The target is a carboxymuconolactone decarboxylase family protein from the Burkholderia cepacia complex.

Target sequence: MERISPLAPEQLSDEQRQVYDAIASGPRKGVRGPLAVWLHRPRLAACAQALGQYCRYDSSVPPRLSELVILSMGRHWLAEYEWAAHKPFALEAGLSIDVIDAIRDGVEPPFVRDDERLVHAFVKQLHERHEIDDALYAALVDTLGEGAVVDLVGIAGYYTLISMTIKVFNVPPPAGVAPELPATHG

Starting minibinder sequence: SERDRLNDILAARLMEVNDEIFETKKKLDSPKASKKEKKESKKRIKALSKIAKAITEIQNKYFFDI

Backbone model:
């Protein structure tokens, strides 16, 4: 059961309304899921949604790689909303279903592309060791460039915030979408 | 795509409805509003809120089902 109720339009303060309108008139086209939670704190919502808009739509990381990070975050946190919302985008961006299924199952994905393998290793080392190897860092810079590695950190951080919000407030997956993630941590 | 066009239409209509709810709420909260004006404003907000809820339910059901 959700732990915090979405705000109805007539409940919005002027400040909440400004943030609501900024999100709804932008590329997201509405305020849903974890963003609806943030709206209870409009200055937090304004900062977080701006970072998210950059990470989702404007980063230097190709969508195929950013969606790989996003799905990895969703799996790590067992955040069904995040997984359900982004799996279709990952497929559209060219991430193979075999890689997506392996991420879901917590097993080593059958990477054909080196950039995907490196980005997955980046997320895995960060989660498991809270740092990355010098060799992995060098390979990421050689493959993607220094700026894209900075953006990878931003994307990972933003989607951690998304995942934490989903888990703390019991944000349910989108209506009519069957859960795919395991019931407990892998 | 046609799904994107439909979502754009729904998003635009939702924003119009929400604008009217917001303006009507200002009238309801005015210290100069009469009892009759407050009653009319509450009725209008209730009607508009039903429309906003219906639009939101469509968006949530059909634009996260991929």
């Amino acid at each position: 059961m959700e732990r915090i109720s979405p705000l109805a339009p007539e409940q919005l303060s002027d400040e909440q309304r400004q943030v609501y309108d900024a999100i709804a008139s932008g590329p997201r086209k509405g305020v849903r899921g974890p963003l609806a939670v943030w709206l209870h704190r409009p200055r937090l919502a304004a900062c977080a949604q701006a970072l998210g808009q950059y990470c989702r739509y404007d980063s230097s990381v190709p969508p195929r790689l950013s969606e790989l990070v996003i799905l990895s975050m969703g799996r790590h946190w067992l955040a069904e909303y995040e997984w359900a919302a982004h799996k279709p985008f990952a497929l559209e961006a060219g991430l193979s279903i075999d890689v997506i299924d392996a991420i879901r199952d917590g097993v080593e994905p059958p990477f054909v592309r080196d950039d995907e393998r490196l980005v997955h290793a980046f997320v895995k080392q960060l989660h498991e060791r809270h740092e990355i190897d010098d060799a992995l860092y060098a390979a990421l810079v050689d493959t993607l460039g220094e700026g894209a590695v900075v953006d990878l950190v931003g994307i990972a951080g933003y989607y951690t915030l998304i995942s934490m919000t989903i888990k703390v407030f019991n944000v349910p997956p989108p209506a009519g979408v069957a859960p795919e993630l395991p019931a407990t941590h892998g | 795509s046609e799904r994107d066009r439909l979502n754009d239409i729904l998003a635009a209509r939702l924003m119009e409805v929400n604008d009217e709810i917001f303006e009507t709420k200002k009238k309801l909260d005015s210290p100069k509003a009469s009892k009759k004006e407050k009653k009319e404003s509450k009725k209008r907000i209730k009607a508009l809120s039903k429309i906003a809820k219906a639009i939101t339910e469509i968006q949530n059901k059909y634009f996260f089902d991929i």

Every structure and every effect on binding described here comes from computation rather than experiment.

The first step, F22T/D65S, comes out behind the starting design in the prediction. Binder F22, in the first helix, lies against target D14 and R17, while D65, in the C-terminal tail, has no steady partner. The variant cannot be placed reliably, so neither mutation can be singled out. The starting design remains the reference, the best design so far, on which each step builds.

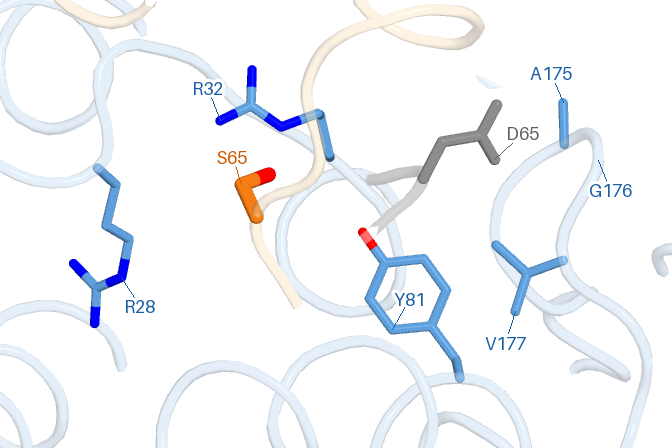
D65S, with the variant laid onto the earlier pose near target R28, R32 and Y81; in close-ups the old side chain is gray, the new one orange and target residues blue. Each close-up shows one of several predicted models, with close polar atoms joined by dashes; the discussion ignores those that don't recur across predictions.

A11G also falls behind. The methyl group of A11, in the first helix, rests against target K29. Glycine removes it and generally makes a helix less stable, but with no dependable pose for the variant, the cause stays uncertain.

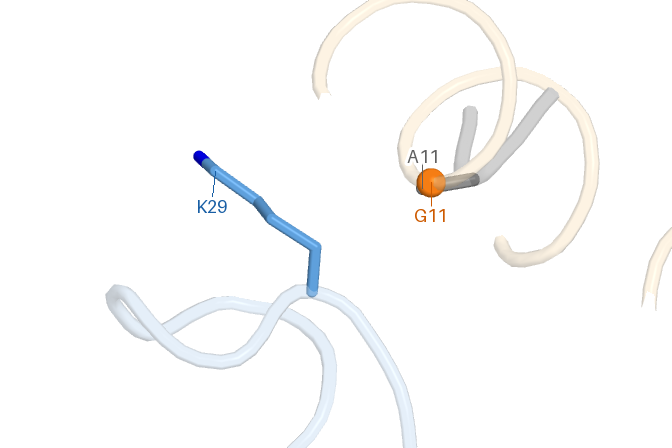
A11G beside target K29.

Next, K25L/F64P comes out ahead in the prediction and becomes the reference. In the first helix, K25 only grazes target E10, whereas leucine packs against it. In the tail, proline keeps the contact F64 had with target P174 and adds Y81 and A85, while binder I66 gains a contact with target E82. Proline restricts the backbone and may help seat the tail, though the two mutations cannot be credited separately.

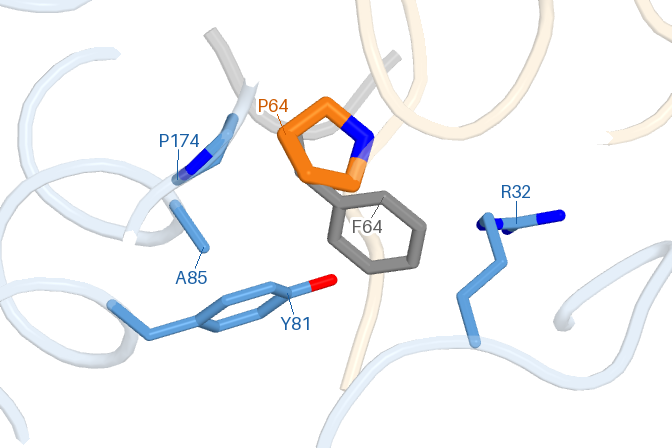
F64P, with the old binder laid onto the new pose, near target Y81, A85 and P174.

With N60D, the prediction stays about level. N60, at the end of the second helix, only brushes target R32, P174 and A175, and aspartate forms a hydrogen bond to target Y81. A new hydrogen bond need not be a net gain, perhaps because a charged group must shed water to make it. N60 is kept.

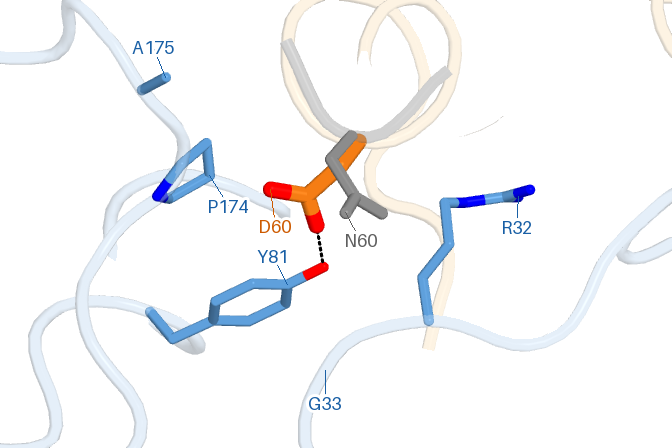
N60D among target R32, Y81, P174 and A175.

M15F/L25I/I45R/F63D comes out behind. In the reference, M15 lightly touches target D21 and A24, L25 and second-helix I45 both pack against target E10, and the backbone of tail residue F63 hydrogen-bonds to target R32. Arginine might seem a natural partner for E10, but the variant has no trustworthy pose in which to judge any of these mutations.

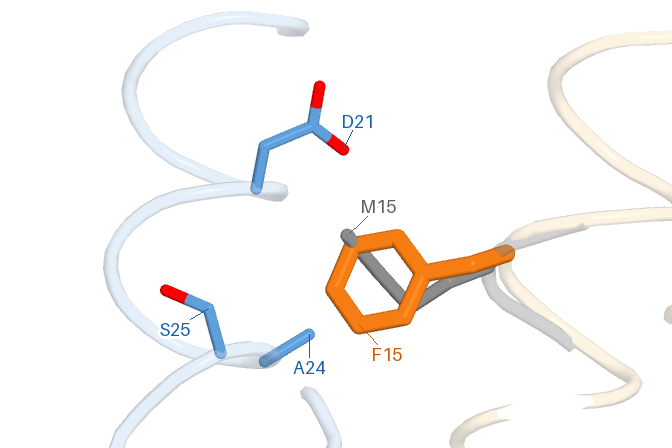
M15F near target D21, A24 and S25.

D8W lands far behind in the prediction. Binder D8, in the first helix, forms a salt bridge with target K29, and tryptophan replaces its negative charge with a bulky, neutral ring. The model no longer settles on a pose, which suggests that this charge pair helps position the helix or that the ring does not fit.

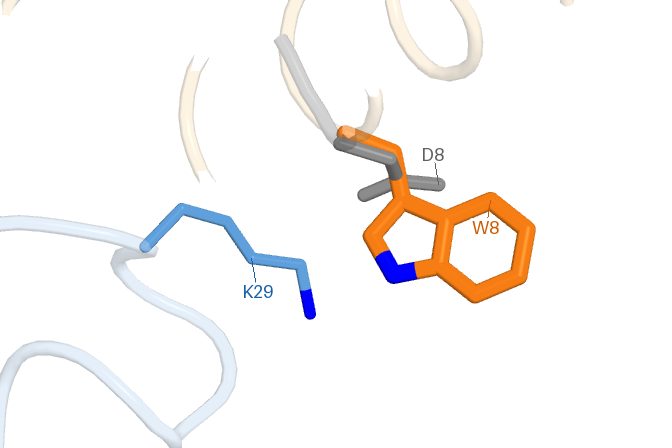
D8W beside target K29.

The step L14A/M15E/Q59H/K61E likewise ends far behind. L14 and M15 make only glancing contacts, with target Y20 and with D21 and A24, respectively. In the second helix, Q59 hydrogen-bonds to the backbone of target K29 and leans on R32, while K61 rests on target A175. Glutamate near target D21 could be repelled, and histidine may not reproduce glutamine's bond, but the variant's placement is too uncertain to test either idea.

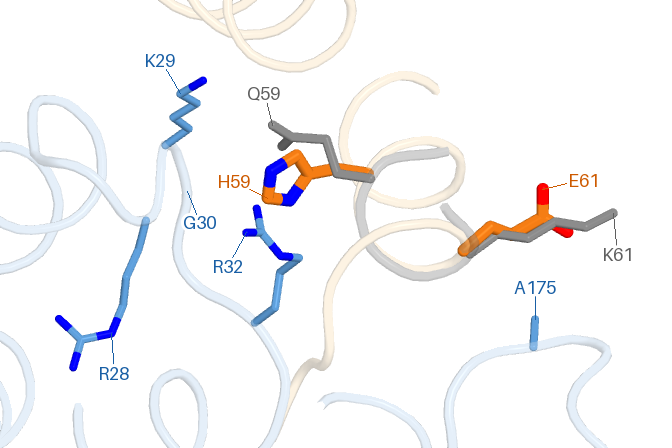
Q59H and K61E, with the variant laid onto the earlier pose, near target K29, R32 and A175.

F22W moves ahead in the prediction and is carried forward. Phenylalanine here packs against target P9 and R17, and tryptophan keeps only R17 as a steady partner in this model. A broad indole ring generally suits the flat, charged end of an arginine, but the contacts alone do not explain the gain.

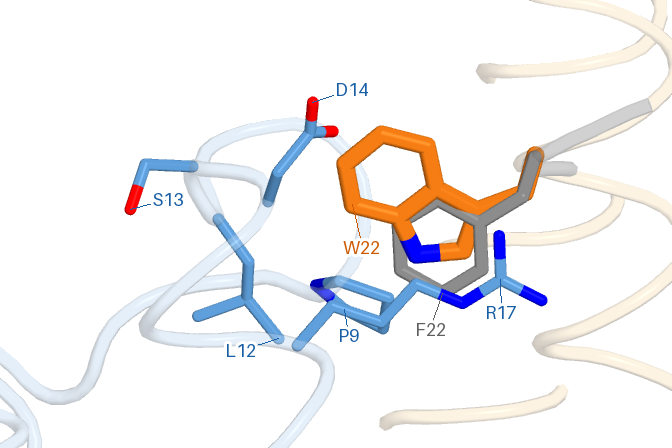
F22W near target P9, D14 and R17.

I66T comes out ahead too, giving a new reference. At the binder's C-terminus, isoleucine sits among target P34, L35, Y81, E82, H86 and I162, with backbone hydrogen bonds to R28 and Y158. Threonine keeps those bonds and the packing on Y81, H86 and I162, and it adds hydrogen bonds to target H86 and Y159. The pocket apparently rewards a hydroxyl that can pair with its polar groups.

Nearby, binder D65 loses a hydrogen bond to target Y57 but gains a salt bridge with R28, and binder N60 settles against target Y81. An unfavorable approach between binder D19 and target D21 also disappears.

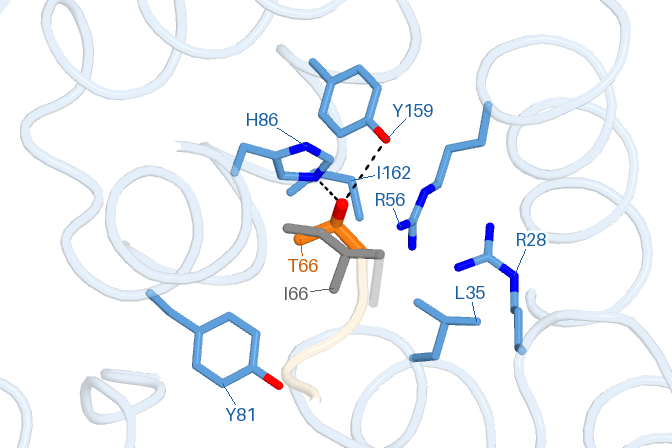
I66T among target R28, Y81, H86, Y159 and I162.

T66V drops behind in the prediction. Valine has nearly the shape of threonine, with a methyl in place of the hydroxyl. It packs against target P34, L35, Y81 and I162, but its backbone bonds shift from R28 and Y158 to R56, H86 and Y159, and the side-chain hydrogen bonds vanish. Binder D65 also loses its salt bridge with target R28. With both isoleucine and valine trailing threonine, the hydroxyl appears to matter more than extra nonpolar contact.

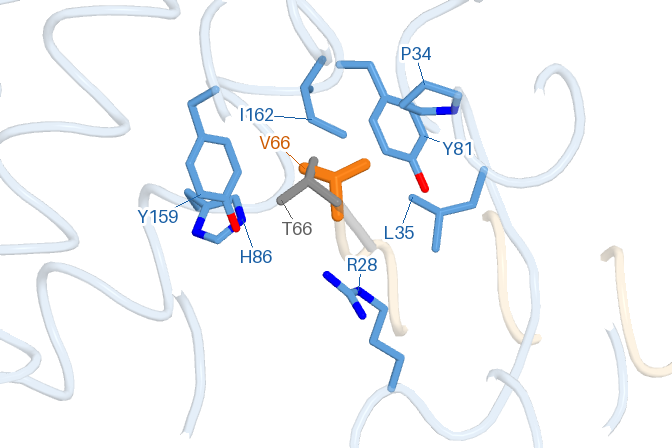
T66V among target P34, L35, H86 and Y159.

Made on the current reference, A11G comes out about even. Glycine hardly reaches target K29, while binder M15 now packs against target D21. The same mutation fell behind earlier, so its cost seems to depend on the rest of the design, perhaps because a better-anchored tail makes this small contact dispensable. A11 stays.

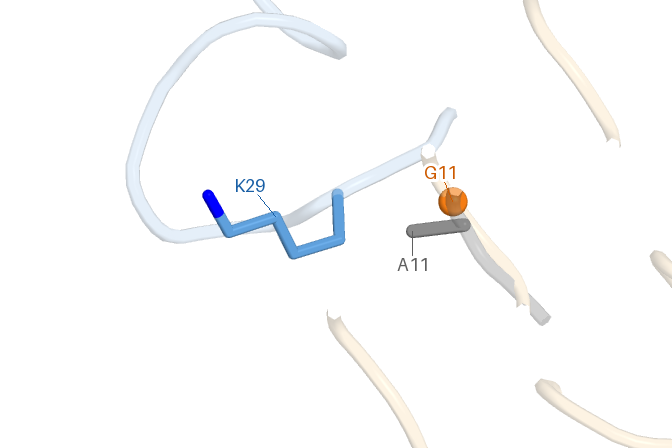
A11G next to target K29.

N7L/T24N/A52S/K61R comes out ahead in the prediction, and all four mutations enter the reference. L7 packs against target K29 as asparagine did, S52 stays on target P9, and position 24 still has no steady partner. The clearest change is at R61, which keeps lysine's contact with target A175, extends to G176 and hydrogen-bonds to the A175 backbone. Binder N60 also gains a bond to the backbone of target G33. Arginine is well suited to reaching exposed loop carbonyls, although this step does not isolate its contribution.

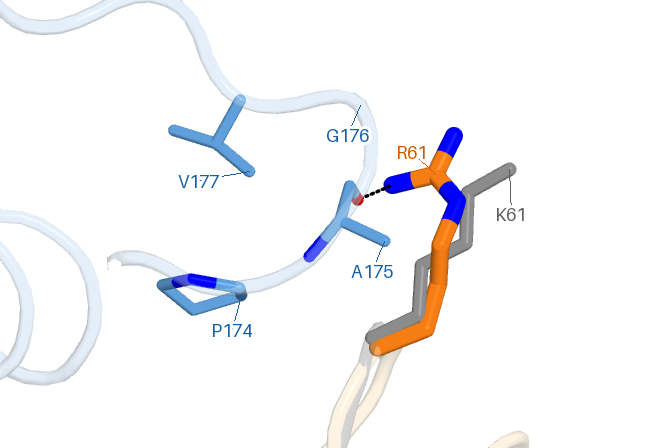
K61R along target P174, A175, G176 and V177.

D8A/A11E/F63Y/T66V falls far behind, and no convincing pose emerges. It removes the acid that pairs with target K29 and the hydroxyl that bonds to target H86 and Y159. It also alters A11, beside target K29, and F63, whose backbone meets target R32. T66V was costly alone and probably contributes, and the new glutamate is not enough to rescue the combination.

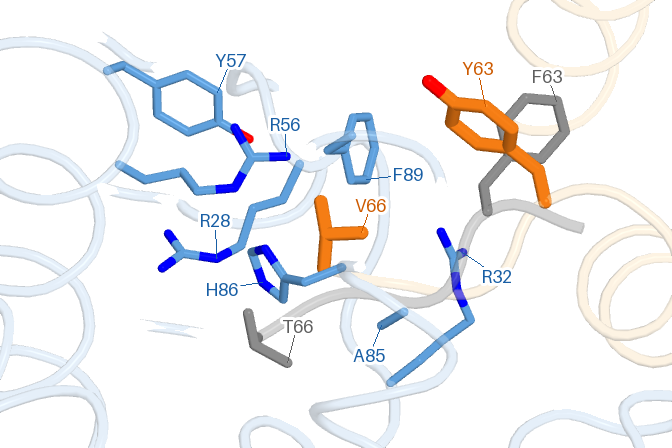
T66V and F63Y near target R28, R32, R56 and H86.

The prediction puts L7Q/S49A/N60D/T66I far behind as well. Q7 still lies against target K29, but A49, in the second helix, cannot make serine's hydrogen bond to target E10. D60 keeps the bond to target Y81 and trades the G33 backbone for that of A175, while I66 gives up the hydrogen bonds to target H86 and Y159. Binder I45 and S52 lose their packing on target E10 and P9, and binder R61 loses its backbone partner. Both ends of the interface seem to loosen, with the blame impossible to divide.

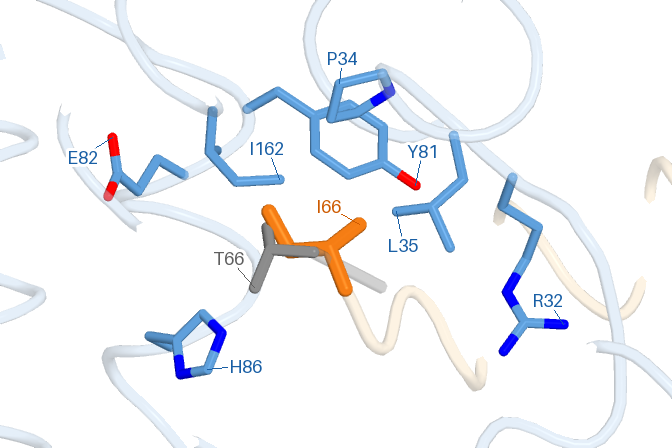
T66I among target P34, L35, Y81, H86 and I162.

L25R/R61K comes out behind. R25 still packs against target E10 and adds hydrogen bonds to the backbone of E10 and L12, and binder D65 gains a salt bridge with target R32. However, K61 retains only its packing on target A175, binder N60 loses target R32 and G33, and binder S52 leaves target P9. The new polar contacts apparently fail to offset these losses. This fits a useful role for R61, though position 25 changes at the same time.

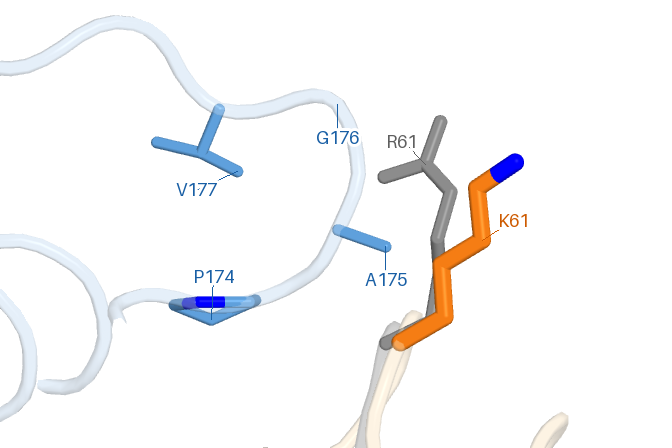
R61K beside target A175 and G176.

I45V/S52N/Q59F/D65L finishes far behind in the prediction. The shorter V45 no longer holds target E10, while N52 stays on target P9. F59 still touches target R32 but cannot bond to the K29 backbone. L65 packs against target R28, V31 and R32, yet forfeits aspartate's salt bridges with R28 and R56, and binder N60 loses its hydrogen bonds. Nonpolar side chains seem a poor exchange in this arginine-rich region, although no single mutation is isolated.

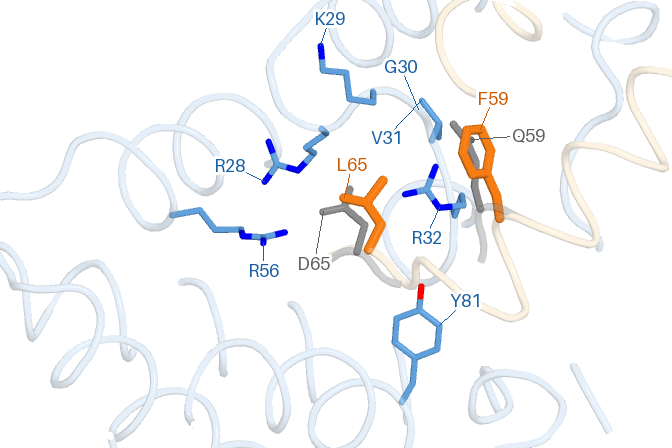
D65L and Q59F near target R28, K29, R32 and R56.

The best design overall carries N7L/F22W/T24N/K25L/A52S/K61R/F64P/I66T. It comes out far ahead of the start in the prediction, with a confidently modelled interface.

Final sequence: SERDRLLDILAARLMEVNDEIWENLKKLDSPKASKKEKKESKKRIKALSKISKAITEIQNRYFPDT

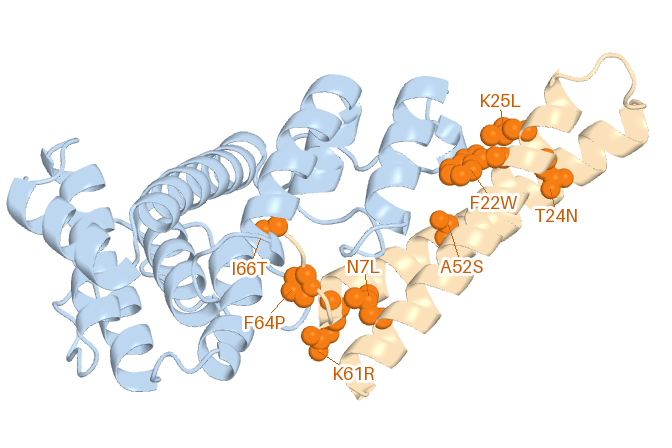
The final complex, with the target pale blue, the binder pale orange and side chains that differ from the start as orange spheres.

The predictions favor a binder whose tail is held by a polar network. The clearest preference is for threonine at position 66, bonding to target H86 and Y159. Beside it, the favored design has aspartate at 65 for target R28 and R56, and proline at 64 against target Y81, A85 and P174. Just before the tail, Q59, N60 and R61 offer hydrogen bonds to the target backbone at K29, G33 and A175, though these preferences rest largely on combined mutations.

Along the helices, the predictions favor aspartate at 8 for target K29 and tryptophan at 22 against target R17. In the final model, that ring also meets target P9 and D21. Binder I21, L25 and I45 pack around target E10, S49 hydrogen-bonds to it, and binder N18 bonds to target Y20.

The changes to avoid, according to the predictions, are a bulky neutral residue at 8 and a purely nonpolar one at 66. Combinations that strip the polar groups from 49, or from 59 and 65, also fare badly. Added contacts are no guarantee of better predicted binding, especially when they come at the expense of the tail's hydrogen bonds and salt bridges.